# Designing a minibinder against a bacterial acylphosphatase

The target is a bacterial acylphosphatase, a small enzyme that hydrolyses acyl phosphates. The binding site spans a helix rich in tyrosine and arginine, neighbouring loops and the C-terminal strand. A 90-residue minibinder meets this surface with its first strand and first helix.

Target sequence: MPTRFEVSGLVQGVGYRYYVYRQAARLGVCGYVRNQPDGSVEVVAEGTPDALRELEDLLRRGPAHAQVIRVVRCPIEAVSVGADFRIEV

Starting binder sequence: SGTITLKEGKEKGVDYVDFKATGVTEENKDDVADALGDILDMMPDTPLPIYIELEAENKKVGEELEKKMKEAVKKAGNPDVVLKFKMKFQ

Backbone model:
């Protein structure tokens, strides 16, 4: 089942979506990352429990210029994420 | 909505990025340009080509996005980054 993360802080315009893309690709995680109108970043991810836990830790860290204040994790229903990881716009 | 897929690779010792954007519209074109900005913010100062394929709803949207992406590279101060475009229209 896919998991949804909402990331708050200074996370847009600092390379965050590309950072997430690279980490998800390395971990074999499928899903997507998207900037939200409120300045947050949405990540929807499906993978092994260990890969998702590592991804969450990486989301809390972020790239060098990001300031991550909060990461909220919640499961989501009935979403097919496909076989790759993408940036949704 | 639109989708960006990325592939990083190396060809003959040269790193490159494939950036493919589909579903590009008037509404999302600025966010597509911002996604390129995300890559530029994390790139080292080494030269590499970025191959950009844009599937835009029409020629106007595609050309406006191309112009904005070229401006983003110039603004980022990385003169060694080279954008190579391939355009498709609905």
């Amino acid at each position: 089942m896919p998991t949804r993360f909402e990331v708050s802080g200074l996370v847009q315009g600092v390379g965050y979506r590309y950072y997430v893309y690279r980490q998800a690709a390395r971990l074999g995680v499928c899903g997507y990352v998207r900037n939200q109108p409120d300045g947050s970043v949405e990540v929807v991810a499906e993978g092994t429990p260990d890969a998702l836990r590592e991804l969450e830790d990486l989301l809390r860290r972020g790239p060098a210029h990001a300031q991550v204040i909060r990461v909220v994790r919640c499961p989501i229903e009935a979403v097919s994420v496909g076989a790759d990881f993408r940036i949704e716009v | 909505s639109g989708t960006i897929t990325l592939k990083e690779g190396k060809e003959k010792g040269v790193d490159y990025v494939d950036f493919k954007a589909t579903g590009v519209t008037e509404e999302n074109k600025d966010d597509v340009a911002d996604a390129l900005g995300d890559i530029l913010d994390m790139m080292p100062d080494t030269p590499l080509p970025i191959y950009i394929e844009l599937e835009a709803e029409n020629k106007k949207v595609g050309e406006e996005l191309e112009k904005k992406m070229k401006e983003a590279v110039k603004k980022a101060g990385n003169p060694d980054v080279v954008l190579k475009f391939k355009m498709k229209f609905q």

All structures and binding effects described here are computed, and none was measured experimentally. Each step makes replacements in the binder, starting from the best design so far, and is judged against that design.

## 1. I4->W, D31->T and M42->V

Binder I4 pairs with target I87 and touches V89, D31 forms a salt bridge with target R17, and M42 lies against target G15, Y18, Y19 and P63. With all three replaced, predicted affinity falls sharply. No reliable complex emerges, so the cause is uncertain, although tryptophan may be too bulky for the paired strands.

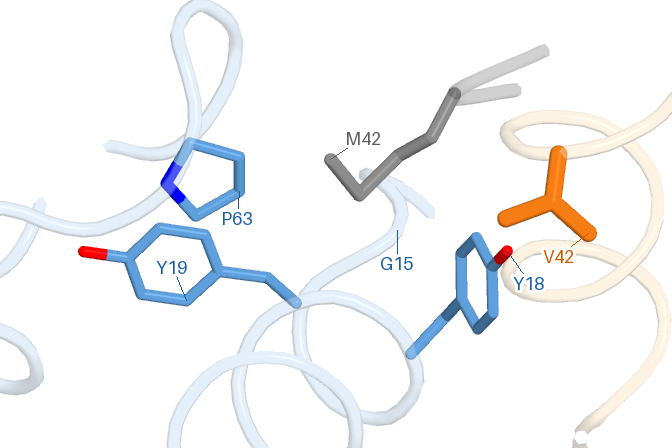
M42->V, overlaid on the earlier design's pose near target G15, Y18, Y19 and P63, with the old side chain gray, the new one orange and target residues blue. These views use one predicted model apiece and draw its polar contacts as dashes; a bond that most other predictions lack is treated as absent in the text.

## 2. D31->E

This replacement lengthens the helix residue that pairs with target R17 and touches V89. Predicted affinity falls. E31 still reaches V89 but loses the salt bridge, and binder I4 and V32 lose contact with V89, suggesting that length matters as well as charge.

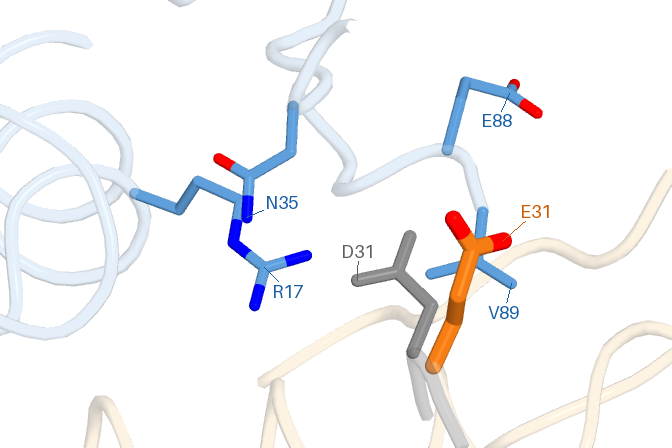
D31->E beside target R17, N35, E88 and V89.

## 3. I4->V, E8->P and M42->D

Binder E8, which hydrogen-bonds to target Y18 and forms a salt bridge with R22, changes along with the hydrophobic contacts I4 and M42. The result is a large fall in predicted affinity. V4 loses target V89, P8 makes no stable contact, and D42 gains a salt bridge to target R22 but leaves G15, Y19 and P63. Proline in a strand and charge on a largely nonpolar patch are both plausible costs.

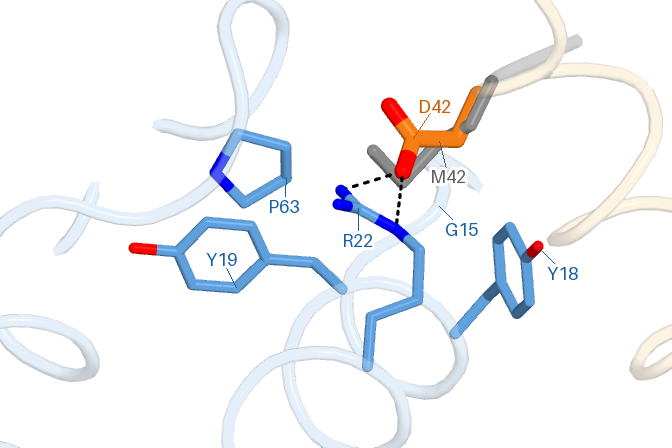
M42->D among target G15, Y18, Y19, R22 and P63.

## 4. I4->V, E8->V, D38->E and M42->L

The same three positions change together with D38, which rests on target G15 and pairs with R17. Predicted affinity falls steeply. E38 keeps its salt bridge, but V8 disengages, L42 reaches only target G15 and Y18, and binder T3 loses its hydrogen bond to target E88. Losing E8's polar contacts may contribute, though no replacement is isolated.

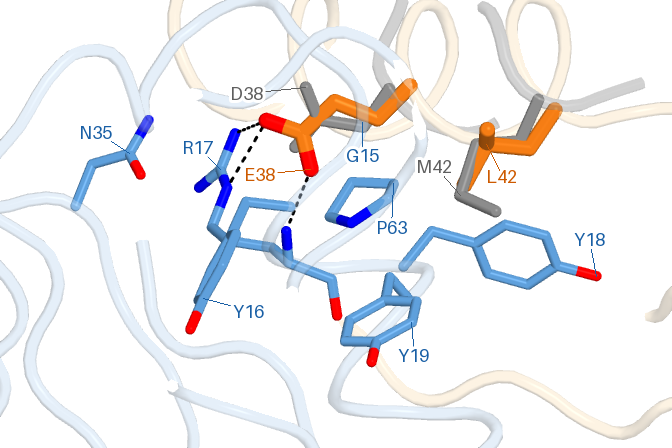
D38->E and M42->L near target G15, R17, Y18 and Y19.

## 5. N28->T

N28, early in the binder's first helix, touches target V89. With threonine there, predicted affinity falls. T28 also touches V89, so the contacts leave the loss unexplained.

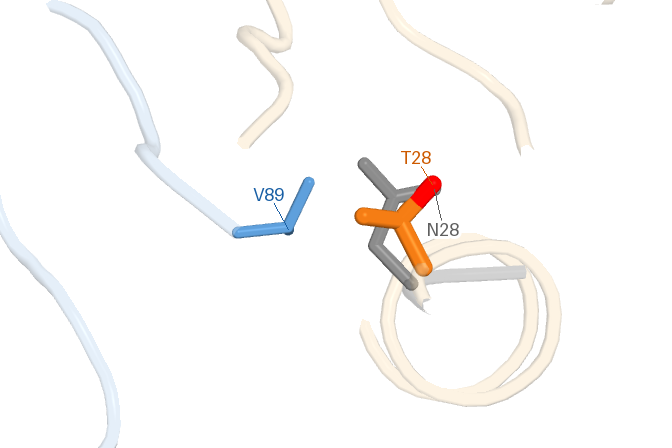
N28->T next to target V89.

## 6. E8->G, D38->S and D41->W

Binder E8 and D38 pair with target R22 and R17 respectively, while D41 only grazes the target loop from G13 to G15. Predicted affinity falls by a wide margin. W41 gains contact with target V14 and H65, but both salt bridges disappear, as does binder T3's hydrogen bond to target E88. These losses probably outweigh anything the tryptophan adds.

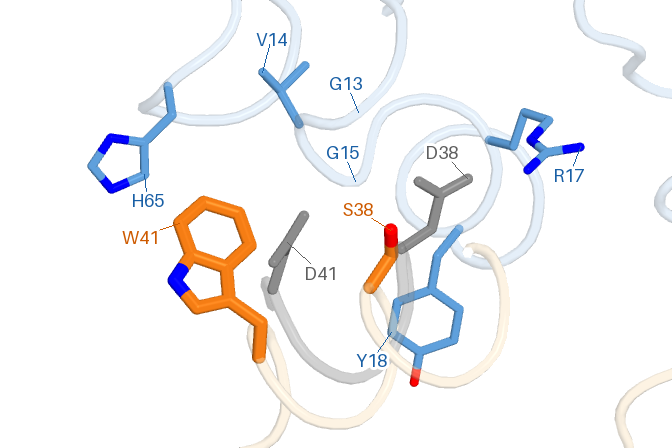
D38->S and D41->W near target V14, G15, R17 and H65.

## 7. G37->S, M42->L and E53->D

Of these binder residues, only M42 consistently touches the target, at G15, Y18, Y19 and P63. Predicted affinity rises, and all three replacements are carried forward. L42 retains methionine's partners, which it does not manage alongside the other changes of step 4, while S37 and D53 make no stable contact. Leucine may cover the patch with less flexibility, and serine may steady the helix relative to glycine, but their contributions cannot be separated.

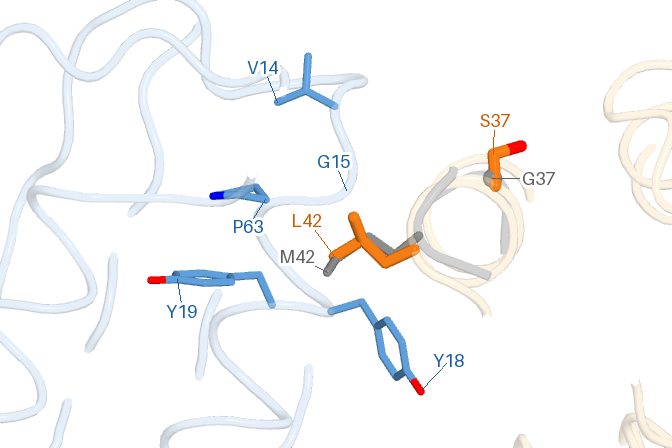
M42->L and G37->S with target V14, G15, Y18, Y19 and P63.

## 8. V32->A

Binder V32 sits against target V89. Trimming it to alanine makes predicted affinity fall sharply. A32 scarcely reaches V89, binder I4 loses its packing against target I87 and V89, and binder E8 no longer packs against target Y18. Valine appears to support a hydrophobic cluster that positions the binder's strand.

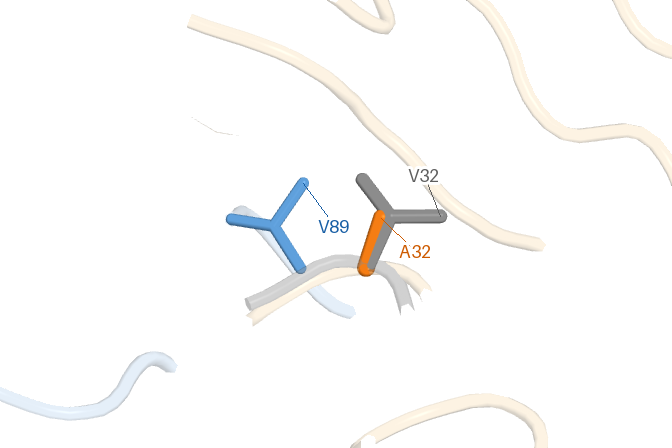
V32->A opposite target V89.

## 9. D31->A, V32->I, D38->S and L42->F

Binder D31 and D38 both pair with target R17, V32 touches target V89, and L42 covers the patch around target Y18. Predicted affinity falls. I32 keeps its contact, but both salt bridges vanish, and F42 trades target Y18, Y19 and P63 for V14 and H65. Leaving R17 without these partners is a likely cost.

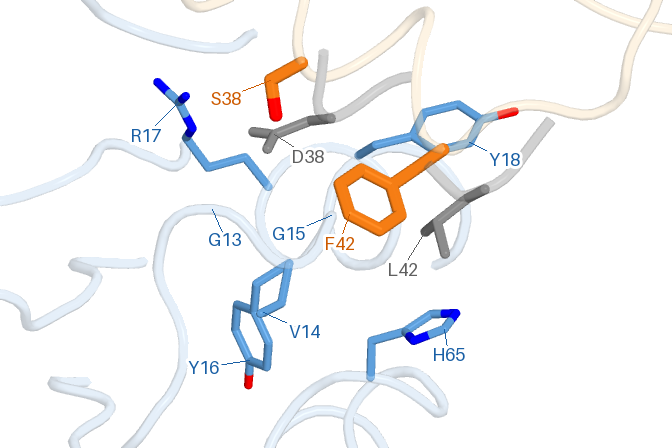
L42->F and D38->S near target V14, G15, R17, Y18 and H65.

## 10. I39->L

Binder I39, which leans on target Y18, is exchanged for its isomer. This brings a fall in predicted affinity. L39 still meets Y18, so the contacts offer no explanation, although the different branching may fit less well.

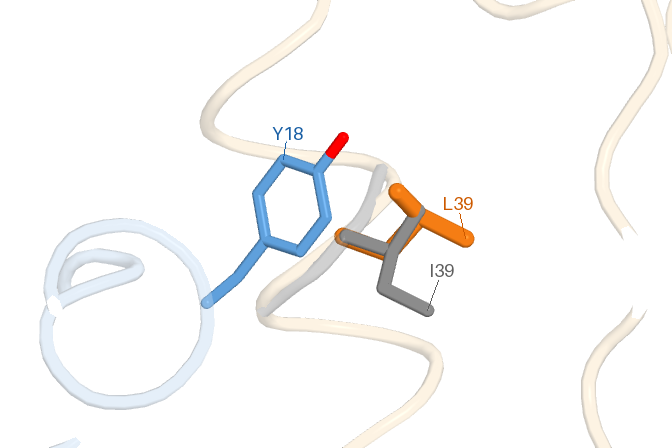
I39->L beside target Y18.

## 11. T3->L, E8->D, D34->N and I39->V

Binder T3 touches target R86 and hydrogen-bonds to E88, binder E8 and I39 contact target Y18, and D34 brushes target R17. Predicted affinity falls with this combination. L3 touches R86 and E88 without the hydrogen bond, and D8 makes polar bonds to target Y18 and R22 but no longer packs against them. N34 and V39 keep the earlier contacts. The losses along the strand may outweigh a new hydrogen bond from binder D38 to target G15.

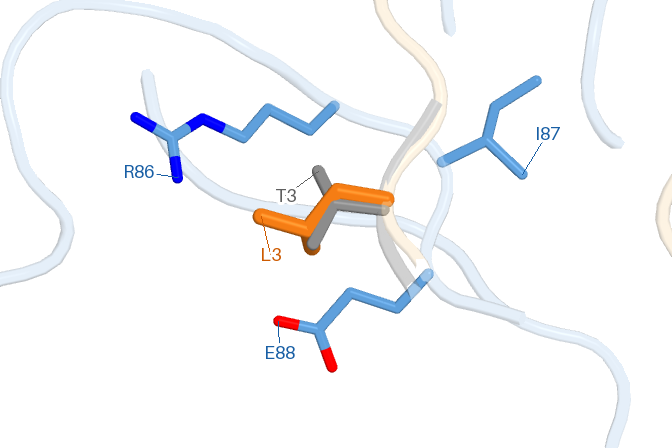
T3->L alongside target R86, I87 and E88.

## 12. S1->D, I4->V, I39->V and L42->D

Binder S1 lightly touches target E88 and V89, I4 rests on target I87 and V89, and I39 and L42 share target Y18. A large fall in predicted affinity follows. D1 places negative charge near E88, V4 loses V89, and V39 keeps Y18. As in step 3, D42 exchanges most of its packing for a salt bridge to target R22. That exchange and the charge repulsion may both contribute.

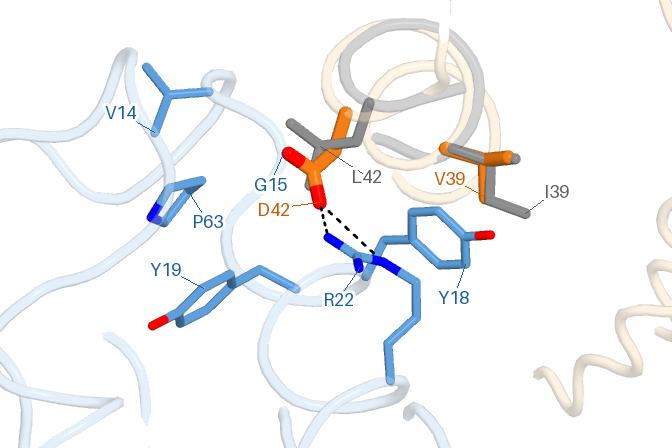
L42->D and I39->V near target G15, Y18, Y19, R22 and P63.

## 13. N28->D

Binder N28, against target V89, keeps its shape but acquires a charge. Predicted affinity falls steeply. The contact persists and so does not explain the result. Because V89 ends the modelled target chain, repulsion from its terminal carboxylate is conceivable, but that would not account for the loss with neutral threonine.

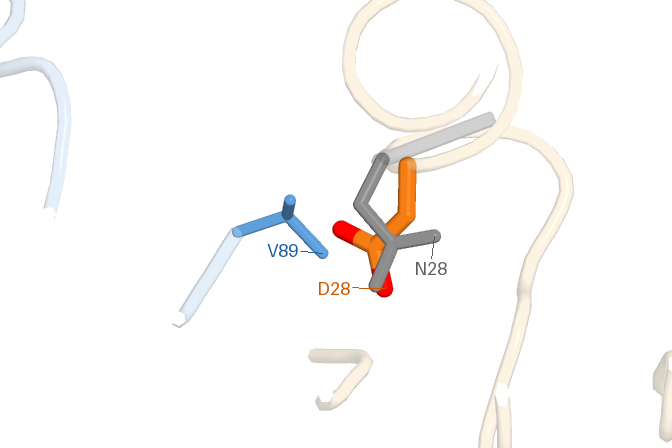
N28->D next to target V89.

## 14. E8->I, V32->T, D34->V and L42->I

Binder E8 and L42 engage the target helix, V32 touches target V89, and D34 skims target R17. Here predicted affinity falls sharply. I8 retains only packing against target Y18, T32 hardly meets V89, I42 loses target Y19 and P63, and V34 remains peripheral. The weakened V89 contact recalls step 8 and may be part of the cause.

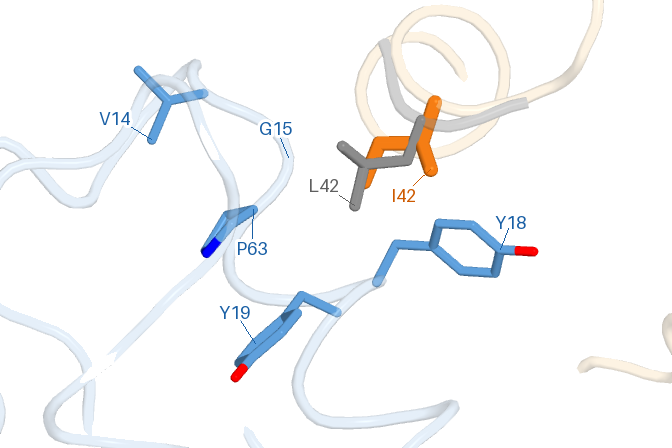
L42->I among target V14, G15, Y18, Y19 and P63.

## 15. D41->I

Binder D41 makes only glancing contact with target G13, V14 and G15. With isoleucine, predicted affinity rises, and the replacement is kept. I41 settles against V14 and G15, and binder D38 gains a hydrogen bond to the G15 backbone. A nonpolar side chain probably suits the target valine better than a carboxylate, which is costly to remove from water.

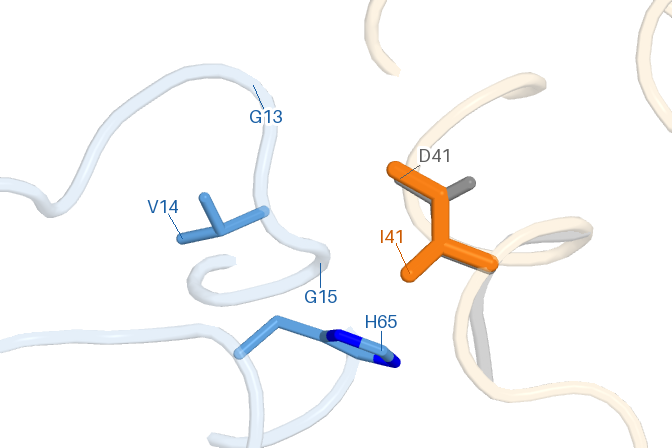
D41->I beside target G13, V14, G15 and H65.

## 16. V17->I, D30->T, P49->V and E66->K

Binder V17 just reaches target Y18, and the other three have no stable target contact. Predicted affinity rises, and all four replacements join the best design so far. The new residues add no contacts themselves, but binder T3 now packs against target E88, and binder M43 against target Y18. The benefit is presumably indirect, perhaps because valine suits a strand better than proline does, though no single replacement can be credited.

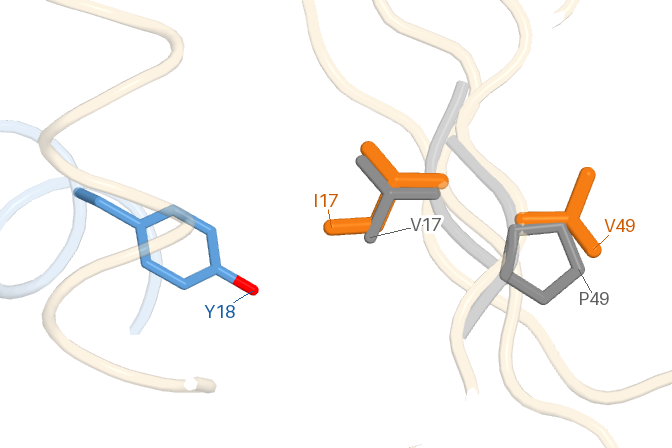
V17->I and P49->V, shown with target Y18.

## 17. T3->Y

Binder T3 lies against target R86 and E88 and hydrogen-bonds to the latter. Predicted affinity is essentially unchanged, so threonine stays. Y3 touches both residues without the hydrogen bond, and its larger surface may make up the difference.

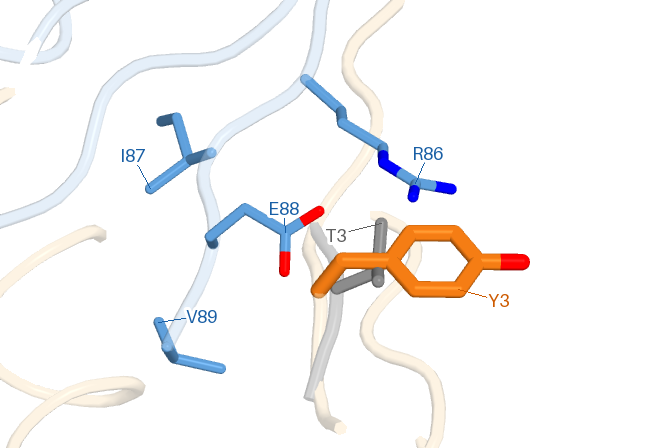
T3->Y alongside target R86, I87, E88 and V89.

## 18. D34->S

Binder D34 is in marginal contact with target R17. Predicted affinity holds about level, and aspartate is retained. S34 hydrogen-bonds to R17 through both backbone and side chain, while binder T3 loses its packing against target E88. The changes may cancel, or the new bonds may add little to an arginine that is already paired.

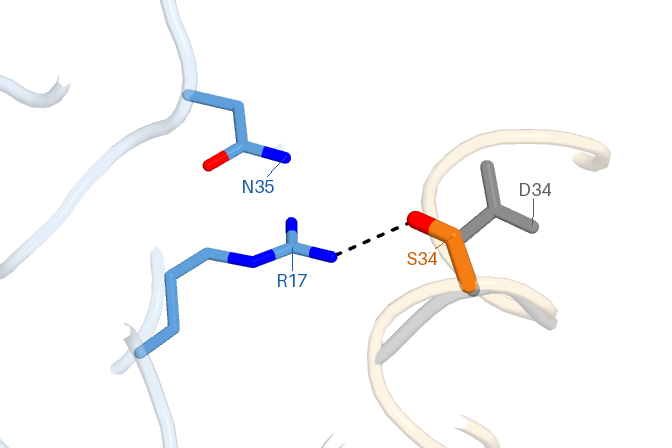
D34->S near target R17 and N35.

## What the predictions favour at this site

The best design overall comes from step 16 and carries V17->I, D30->T, G37->S, D41->I, M42->L, P49->V, E53->D and E66->K. Its predicted affinity is far above that of the starting design, and its interface is modelled with confidence.

Final binder sequence: SGTITLKEGKEKGVDYIDFKATGVTEENKTDVADALSDILILMPDTPLVIYIDLEAENKKVGEELKKKMKEAVKKAGNPDVVLKFKMKFQ

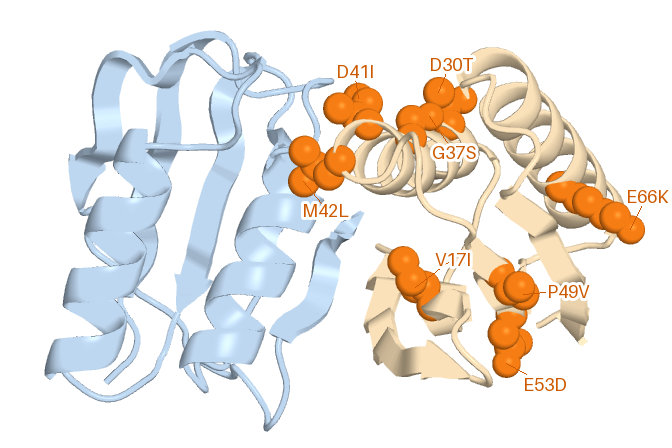
The final complex, with the target pale blue, the binder pale orange and side chains that differ from the start as orange spheres.

The predictions favour a binder strand that pairs with the target's C-terminal strand, with binder G2 and I4 bonding to the backbone of target V89 and I87. Binder position 3 accepts threonine or tyrosine. Further along, binder L6 lies against target Y18 and Y21, and glutamate at position 8 has the reach and charge to engage target Y18 and R22. Every variant replacing I4 or E8 fares worse, although always with other changes present.

Around target V89, the models prefer asparagine at binder position 28 and the hydrophobic bulk of valine at 32. Target R17 is met by aspartates at 31 and 38. The far end of the binder helix is best kept aliphatic, with I39 on target Y18, I41 on target V14, and L42 across target G15, Y18 and Y19. Binder M43, just beyond it, also covers target Y18.

Single replacements argue against threonine or aspartate at binder position 28, glutamate at 31, alanine at 32 and leucine at 39, so even conservative changes can lower predicted affinity. Combined replacements argue, less directly, against charge at 42, an acid near target E88, proline in the pairing strand and removal of the acids that meet the target's arginines.